# Mutating a nanobody against a Sphingomonas DUF6894 protein

The target is a DUF6894 domain-containing protein from Sphingomonas.

Target sequence: MQRYFFNVRDGASYLDAVGQEFASLADARAAAVRYAADVMRDETAALLSGEDWRVELVNEHGTIVFSIVVFTFAP

Starting nanobody, numbered sequentially along the chain: QLQLVESGGGLVQAGGSMRLSCAASGTISSYDVGWHRQAPGKQRELVAKIYKGYITYDDSVKGRFTISRDNTKNTVYLQMNSLKVEDTAVYYCAAIRLLRPDEKYWGQGTQVTVSS

Predicted complex (target, then binder):
Amino acid sequence: MQRYFFNVRDGASYLDAVGQEFASLADARAAAVRYAADVMRDETAALLSGEDWRVELVNEHGTIVFSIVVFTFAP
Amino acid sequence: QLQLVESGGGLVQAGGSMRLSCAASGTISSYDVGWHRQAPGKQRELVAKIYKGYITYDDSVKGRFTISRDNTKNTVYLQMNSLKVEDTAVYYCAAIRLLRPDEKYWGQGTQVTVSS
Repeated sequence: MQRYFFNVRDGASYLDAVGQEFASLADARAAAVRYAADVMRDETAALLSGEDWRVELVNEHGTIVFSIVVFTFAP
Repeated sequence: QLQLVESGGGLVQAGGSMRLSCAASGTISSYDVGWHRQAPGKQRELVAKIYKGYITYDDSVKGRFTISRDNTKNTVYLQMNSLKVEDTAVYYCAAIRLLRPDEKYWGQGTQVTVSS
């Protein structure tokens, strides 16, 4: 089991001080994808404003090991 | 302007149980809602938080505390079992939007005192 942290960034940073344990990086990455999807569903107004944001998956050593970056724009 | 009101605190003997409530003035389904506590002379620390089905516990409370949410009542609960004297603190509810970080709201806090 290894601990991973889900940080959210949208011009500011929301750092995950506690994290969650996963049996593998693959499991942690899948969880990060599901988490980002839920955030996108809830934050329609922020997405329509065109501001980018991301979920960063960070390991116990402080290394970002996976990121999901979301942005939109209206031409 | 989301307002949060904590309730359910009080005096309890060690080993006992207590349930805290955080009632919100509006819809909280899209917020990351957390319980924090501050003991005398210590920094405020996260105890538990919930966002949809994503639940996080501090290691010191894991297995003893349970966070839950009732979106129809805009209320988040903290069920505290097997209470220890070390759990004595003021417990605060906080709600934050994961995007637009300047939208963070705190309650006034509720005192929990665990006596030996």

All structures and binding changes here are computed predictions, not laboratory measurements.

## Design 1: T56G

Binder Thr56, in CDR2, rests against target Val18. Replacing it with glycine is predicted to improve binding greatly, and this design becomes the current lead. Gly56 only grazes target Val18 and Gly19, but binder Leu46 and Lys49 now lie against Val18, and binder Lys62 forms a salt bridge with target Glu21. Removing the side chain probably lets this face of the nanobody settle closer.

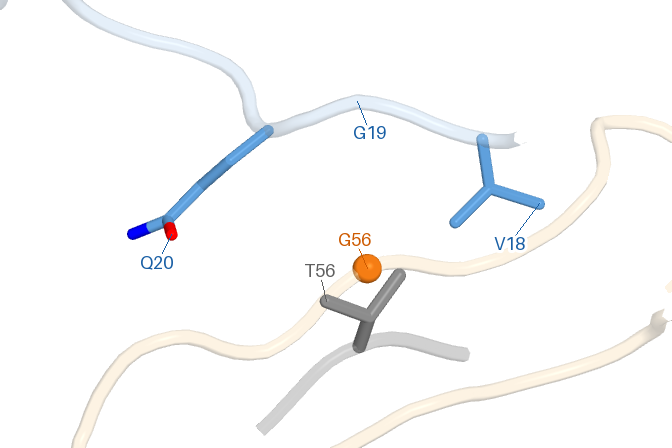
T56G near target Val18, Gly19 and Gln20, with the old side chain gray, the new residue orange and target residues blue. Each close-up shows one of several predicted models, with close polar atoms joined by dashes; the text goes by what most predictions agree on, which may be fewer bonds.

## Design 2: G53Y

Binder Gly53, in CDR2, makes marginal contact with target Gln20. Tyrosine here leaves predicted binding about the same, so the current lead stays. The ring only brushes target Asp38 and seems to find little surface to cover.

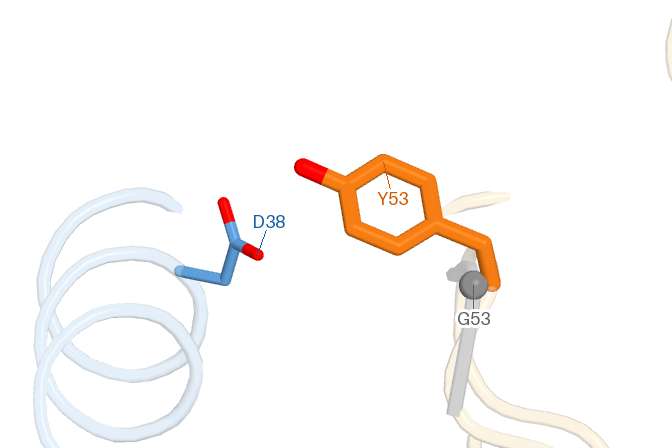
G53Y beside target Asp38.

## Design 3: D32F + K49S

Binder Asp32, in CDR1, lies against target Tyr14 and hydrogen-bonds to it. Binder Lys49, in CDR2, contacts target Val18 and forms a salt bridge with Asp16. Together the mutations are predicted to impair binding and are dropped.

Phe32 still meets target Tyr14 but cannot make the hydrogen bond, while Ser49 loses Asp16 and hardly reaches Val18. Binder Leu99 also leaves target Asp10. The lost polar pairings are a plausible cause, though their effects cannot be separated.

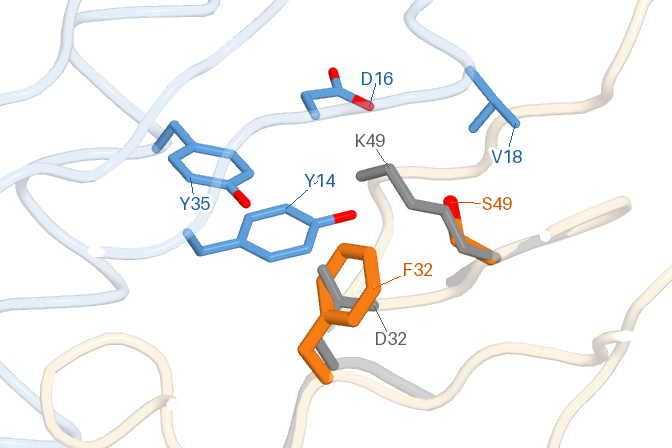
D32F + K49S among target Tyr14, Asp16, Val18 and Tyr35.

## Design 4: K52H + Y54F

In CDR2, binder Lys52 touches target Asp38 and forms a salt bridge with Asp42. Binder Tyr54 sits against target Phe6 and Tyr35, hydrogen-bonding to Asp38 and the backbone of Arg34 and Tyr35. The pair is predicted to improve binding and joins T56G in the current lead.

His52 stays on target Asp38 and hydrogen-bonds to Asp42. Phe54 gives up the tyrosine's hydrogen bonds and nestles among target Phe6, Ala31, Arg34 and Tyr35. This pocket may prefer a wholly nonpolar ring, but either mutation could account for the gain.

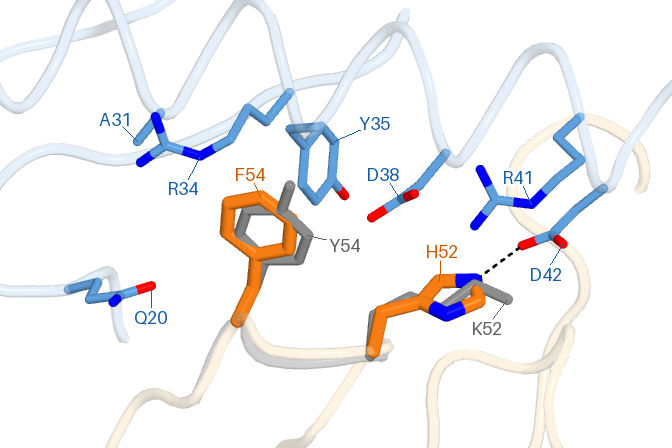
K52H + Y54F with target Ala31, Arg34, Tyr35, Asp38 and Asp42.

## Design 5: Y51M + L98D

Binder Tyr51, in CDR2, lies along target Tyr35, Asp38, Val39 and Asp42, hydrogen-bonding to Asp42 and the helix backbone. Binder Leu98, in CDR3, contacts target Tyr14 and Tyr35, and its backbone bonds to Glu43. The combination is predicted to impair binding severely and is not kept.

Met51 touches target Phe6 and Tyr35 without hydrogen bonds. Asp98 bonds to target Tyr35 but puts a negative charge beside Val8, Val39 and Glu43, and binder Arg97 loses its salt bridge to that glutamate. Both the missing tyrosine and the poorly placed charge may contribute.

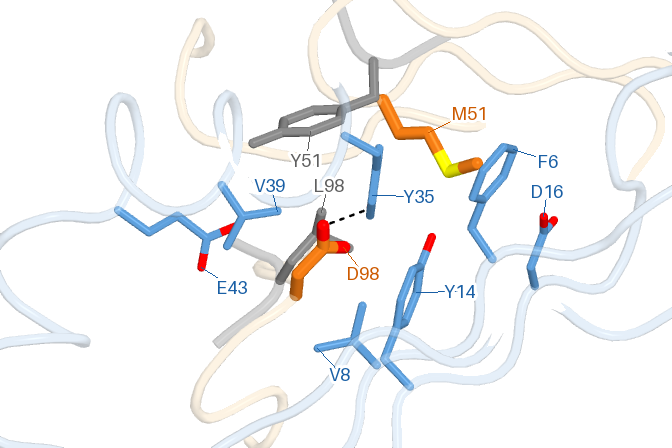
Y51M + L98D with target Phe6, Val8, Tyr14, Tyr35, Val39 and Glu43.

## Design 6: G56W

Binder Gly56 sits just within reach of target Val18 and Gly19. Tryptophan is predicted to impair binding sharply, so glycine remains. Trp56 gains contact with target Val18, but binder Leu46 loses it, and binder Lys49 loses its salt bridge to target Asp16. As with threonine, a side chain here seems to prop the surfaces apart.

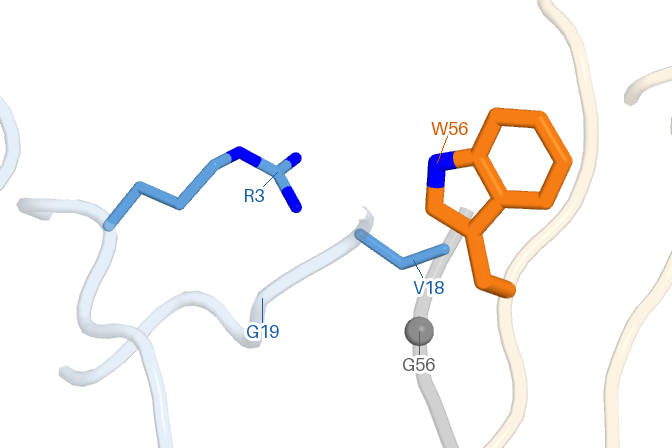
G56W near target Arg3, Val18 and Gly19.

## Design 7: G53E + I96L

Binder Gly53 has no consistent partner in the current lead, and binder Ile96, in CDR3, leans on target Tyr14. These mutations are predicted to improve binding, and both are carried forward.

Glu53 lies against target Arg34 and forms a salt bridge with it. Leu96 keeps the Tyr14 contact, and binder Pro101 reaches target Ala12. The new charge pair, which neither glycine nor tyrosine can offer, is a plausible explanation, but a contribution from Leu96 cannot be excluded.

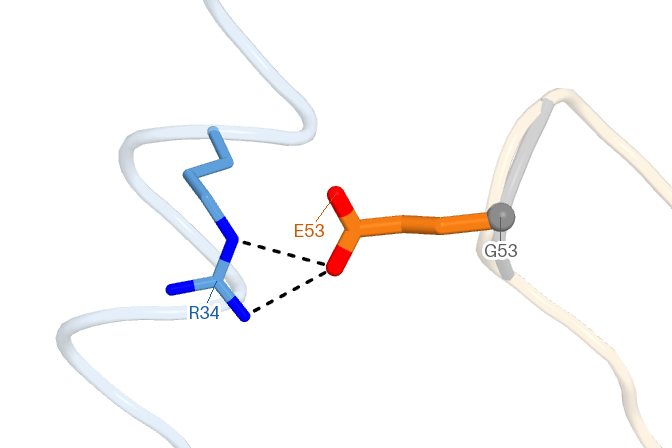
G53E beside target Arg34.

## Design 8: D32I + K49N

Binder Asp32 hydrogen-bonds to target Tyr14, while binder Lys49 pairs with target Asp16 and touches Val18. Changing both is predicted to impair binding, and the current lead stands.

Ile32 rests on target Tyr14 and Asn49 hydrogen-bonds to it, but the Asp16 salt bridge disappears, as does the backbone bond from binder Ile55 to target Gln20. Like design 3, this suggests that neutral residues substitute poorly for the Asp32 and Lys49 pair.

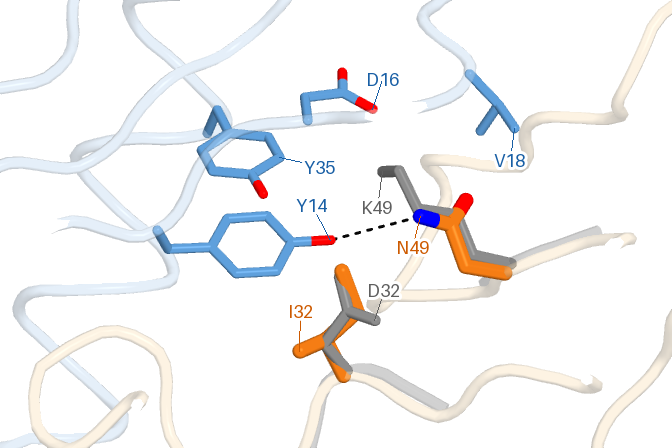
D32I + K49N among target Tyr14, Asp16, Val18 and Tyr35.

## Design 9: F54Y + G56S

Binder Phe54 occupies the pocket of target Phe6, Ala31, Arg34 and Tyr35, and binder Gly56 skims target Val18 and Gly19. The mutations are predicted to impair binding heavily and are discarded.

Tyr54 and Ser56 each hydrogen-bond to the target backbone, at Tyr35 and Gly19 respectively. However, the ring loses Ala31, and Ser56 presses on target Val18. Even small polar additions may crowd these sites, at a cost that new hydrogen bonds do not repay.

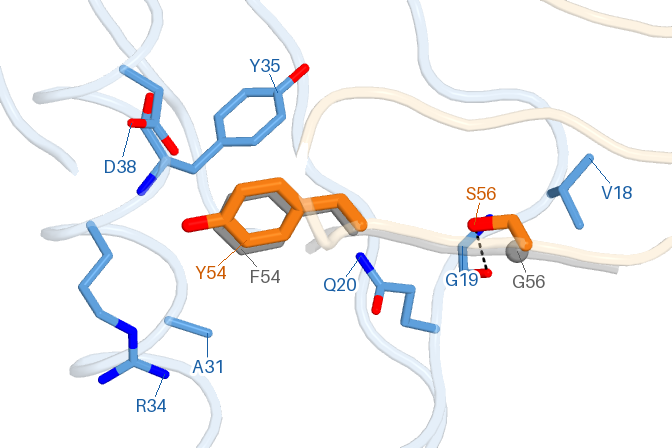
F54Y + G56S with target Val18, Gly19, Ala31, Arg34 and Tyr35.

## Design 10: H52Y + R97P

Binder His52 touches target Asp38 and hydrogen-bonds to Asp42. Binder Arg97, in CDR3, forms a salt bridge with target Glu43 and bonds to the Asp42 backbone. This design is predicted to impair binding greatly and is set aside.

Tyr52 preserves the histidine's contacts, whereas Pro97 scarcely reaches target Glu43. Binder Glu53 also ends up near the like charge of target Asp38. Losing the arginine's bonds and constraining the loop with proline is a likely cause, although the larger ring at 52 may share the blame.

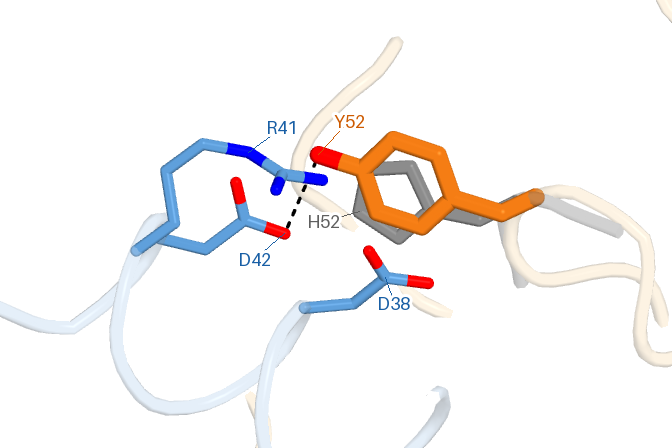
H52Y beside target Asp38, Arg41 and Asp42.

## Design 11: Y51K

Binder Tyr51 covers the target helix from Tyr35 to Asp42, with hydrogen bonds to Asp42 and the backbone of Asp38 and Val39. Lysine is predicted to impair binding severely, so tyrosine stays. Lys51 makes a salt bridge with target Asp42 but keeps none of the other contacts. A complementary charge apparently cannot replace a fitted ring and its hydroxyl.

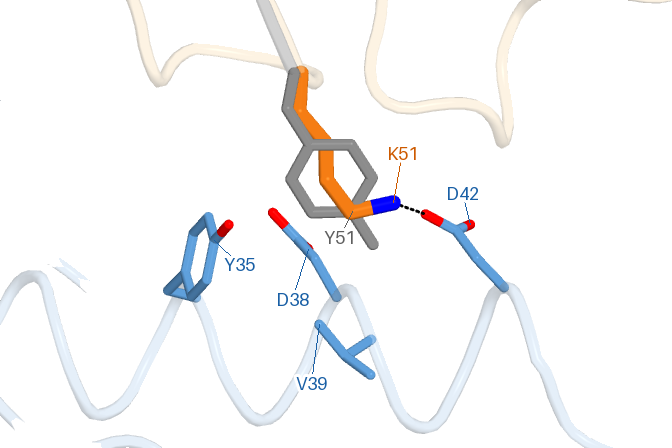
Y51K with target Tyr35, Asp38, Val39 and Asp42.

## Design 12: L99K

Binder Leu99, in CDR3, contacts target Asp10, Val39, Glu43 and Trp53. With lysine, predicted binding is essentially unchanged, and the current lead keeps leucine. Lys99 forms a salt bridge with target Asp10 and runs along Glu43, Ala46 and Trp53. Its hydrocarbon stem probably stands in for leucine, while the charge pair may just offset the cost of shedding water.

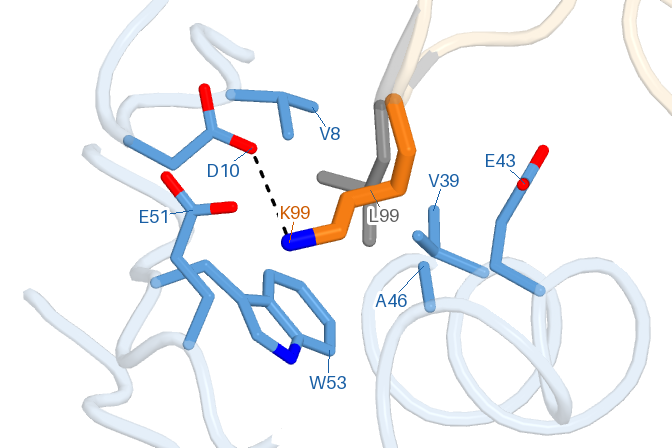
L99K among target Asp10, Val39, Glu43, Ala46 and Trp53.

## Design 13: F54W

Binder Phe54 is surrounded by target Phe6, Ala31, Arg34 and Tyr35. Enlarging it to tryptophan is predicted to impair binding, and the mutation is dropped. Trp54 retains those neighbors, reaches target Gln20 and hydrogen-bonds to Asp38, while binder Glu53 fits less closely against target Arg34. The contacts alone do not explain the result; the ring may simply be too large.

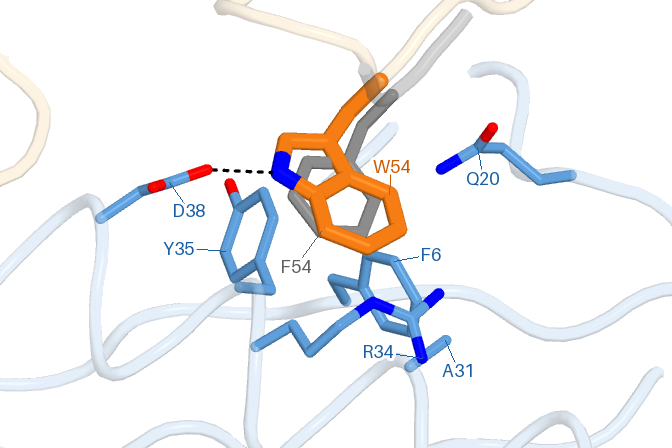
F54W with target Phe6, Gln20, Ala31, Arg34, Tyr35 and Asp38.

## Design 14: Y57H + L99H

Binder Tyr57, in CDR2, makes only glancing contact with target Val18 and Gly19, while binder Leu99 meets target Asp10, Val39, Glu43 and Trp53. The histidines are predicted to impair binding, and neither is kept.

His57 makes a backbone hydrogen bond to target Arg3. His99 bonds to target Glu43 and touches Ala46, but leaves Asp10, Val39 and Trp53. Losing Trp53, which both leucine and lysine reach, may matter, though the effect of Y57H is not isolated.

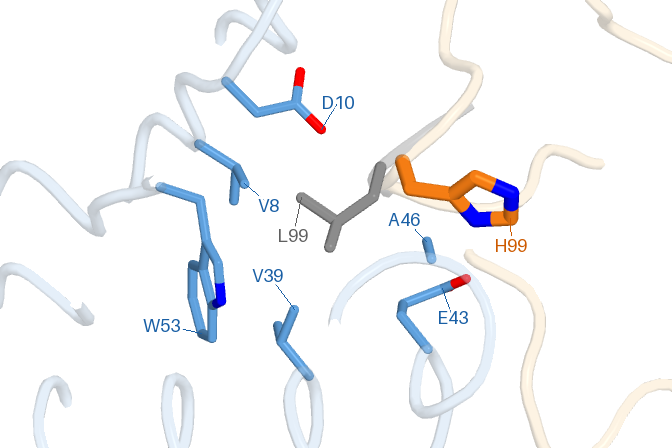
L99H among target Asp10, Val39, Glu43, Ala46 and Trp53.

## Design 15: S29T + S30G

In CDR1, binder Ser29 grazes target Asp42 and binder Ser30 rests against it. The mutations make little difference to predicted binding and are not adopted. Thr29 and Gly30 have only faint contact with the target, suggesting that this edge of the interface contributes little.

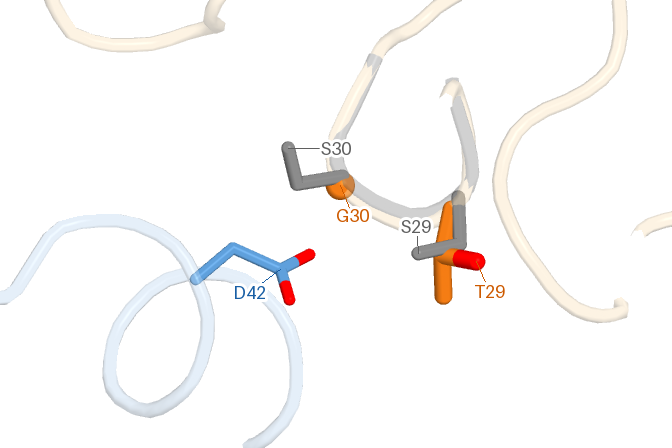
S29T + S30G beside target Asp42.

## Design 16: Y51L

Binder Tyr51 spans target Tyr35, Asp38, Val39 and Asp42, combining close contact with hydrogen bonds. Leucine is predicted to impair binding greatly, leaving the current lead in place. Leu51 touches only target Tyr35, and binder Arg97 loses its salt bridge to target Glu43. Alongside methionine and lysine, this suggests that the site needs tyrosine's shape, its hydroxyl or both.

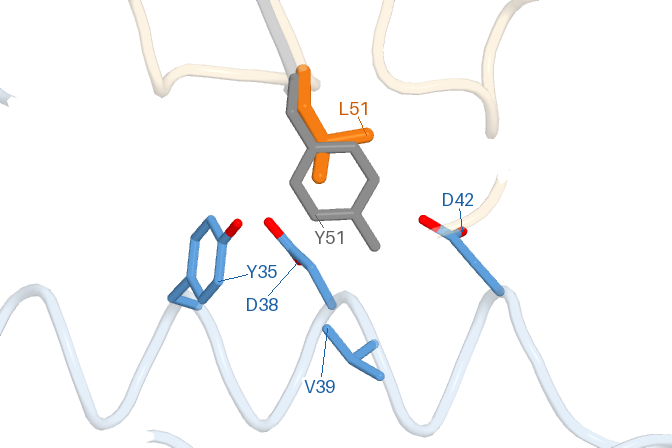
Y51L with target Tyr35, Asp38, Val39 and Asp42.

## Design 17: F54E + I55L

Binder Phe54 sits among target Phe6, Ala31, Arg34 and Tyr35, and the backbone of binder Ile55 bonds to target Gln20. The pair is predicted to impair binding sharply and is rejected.

Leu55 keeps the backbone bond. Glu54 touches target Phe6 and bonds to Gln20 but loses the helix, and the salt bridges from binder Glu53 and Arg97 disappear. Trading a nonpolar ring for a charge is the likelier cause, though I55L is not tested alone.

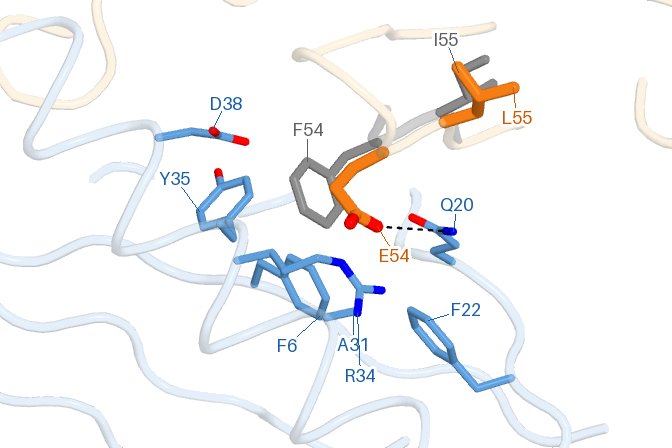
F54E + I55L with target Phe6, Gln20, Ala31, Arg34 and Tyr35.

## Final design: K52H + G53E + Y54F + T56G + I96L

The best overall is design 7. Its accumulated mutations are predicted to improve binding greatly over the starting nanobody, and its interface is modelled with confidence.

Final sequence: QLQLVESGGGLVQAGGSMRLSCAASGTISSYDVGWHRQAPGKQRELVAKIYHEFIGYDDSVKGRFTISRDNTKNTVYLQMNSLKVEDTAVYYCAALRLLRPDEKYWGQGTQVTVSS

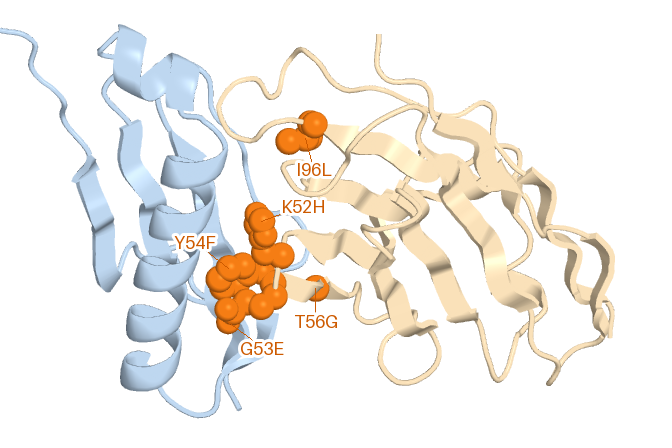
The final complex, with the target pale blue, the binder pale orange and side chains that differ from the start as orange spheres.

## What this target wants from a binder

The predictions favor a CDR2 fitted closely to the target helix. Binder position 51 calls for tyrosine, lying along target Tyr35 to Asp42 and hydrogen-bonding there. Position 54 does best with phenylalanine against target Phe6, Ala31, Arg34 and Tyr35. Position 56 favors glycine, apparently so that binder Leu46 and Lys49 can close onto target Val18.

Around this core, the favored designs match polar partners: binder Asp32 with target Tyr14, Lys49 with target Asp16, His52 with target Asp42, Glu53 with target Arg34, and Arg97 with target Glu43. These positions change only in paired mutations, so their individual worth is uncertain. In CDR3, binder leucines 96, 98 and 99 cover target Tyr14, Tyr35, Val39 and Trp53. Lysine is tolerated at 99, as are small changes at 29 and 30.

The predictions argue against a side chain at binder position 56, an aliphatic or charged replacement at 51, and a larger or more polar residue at 54. With less certainty, they also disfavor neutralizing 32 and 49 together, proline at 97, aspartate at 98 and histidine at 99. An added hydrogen bond or salt bridge is not expected to help when it costs the close fit of the core.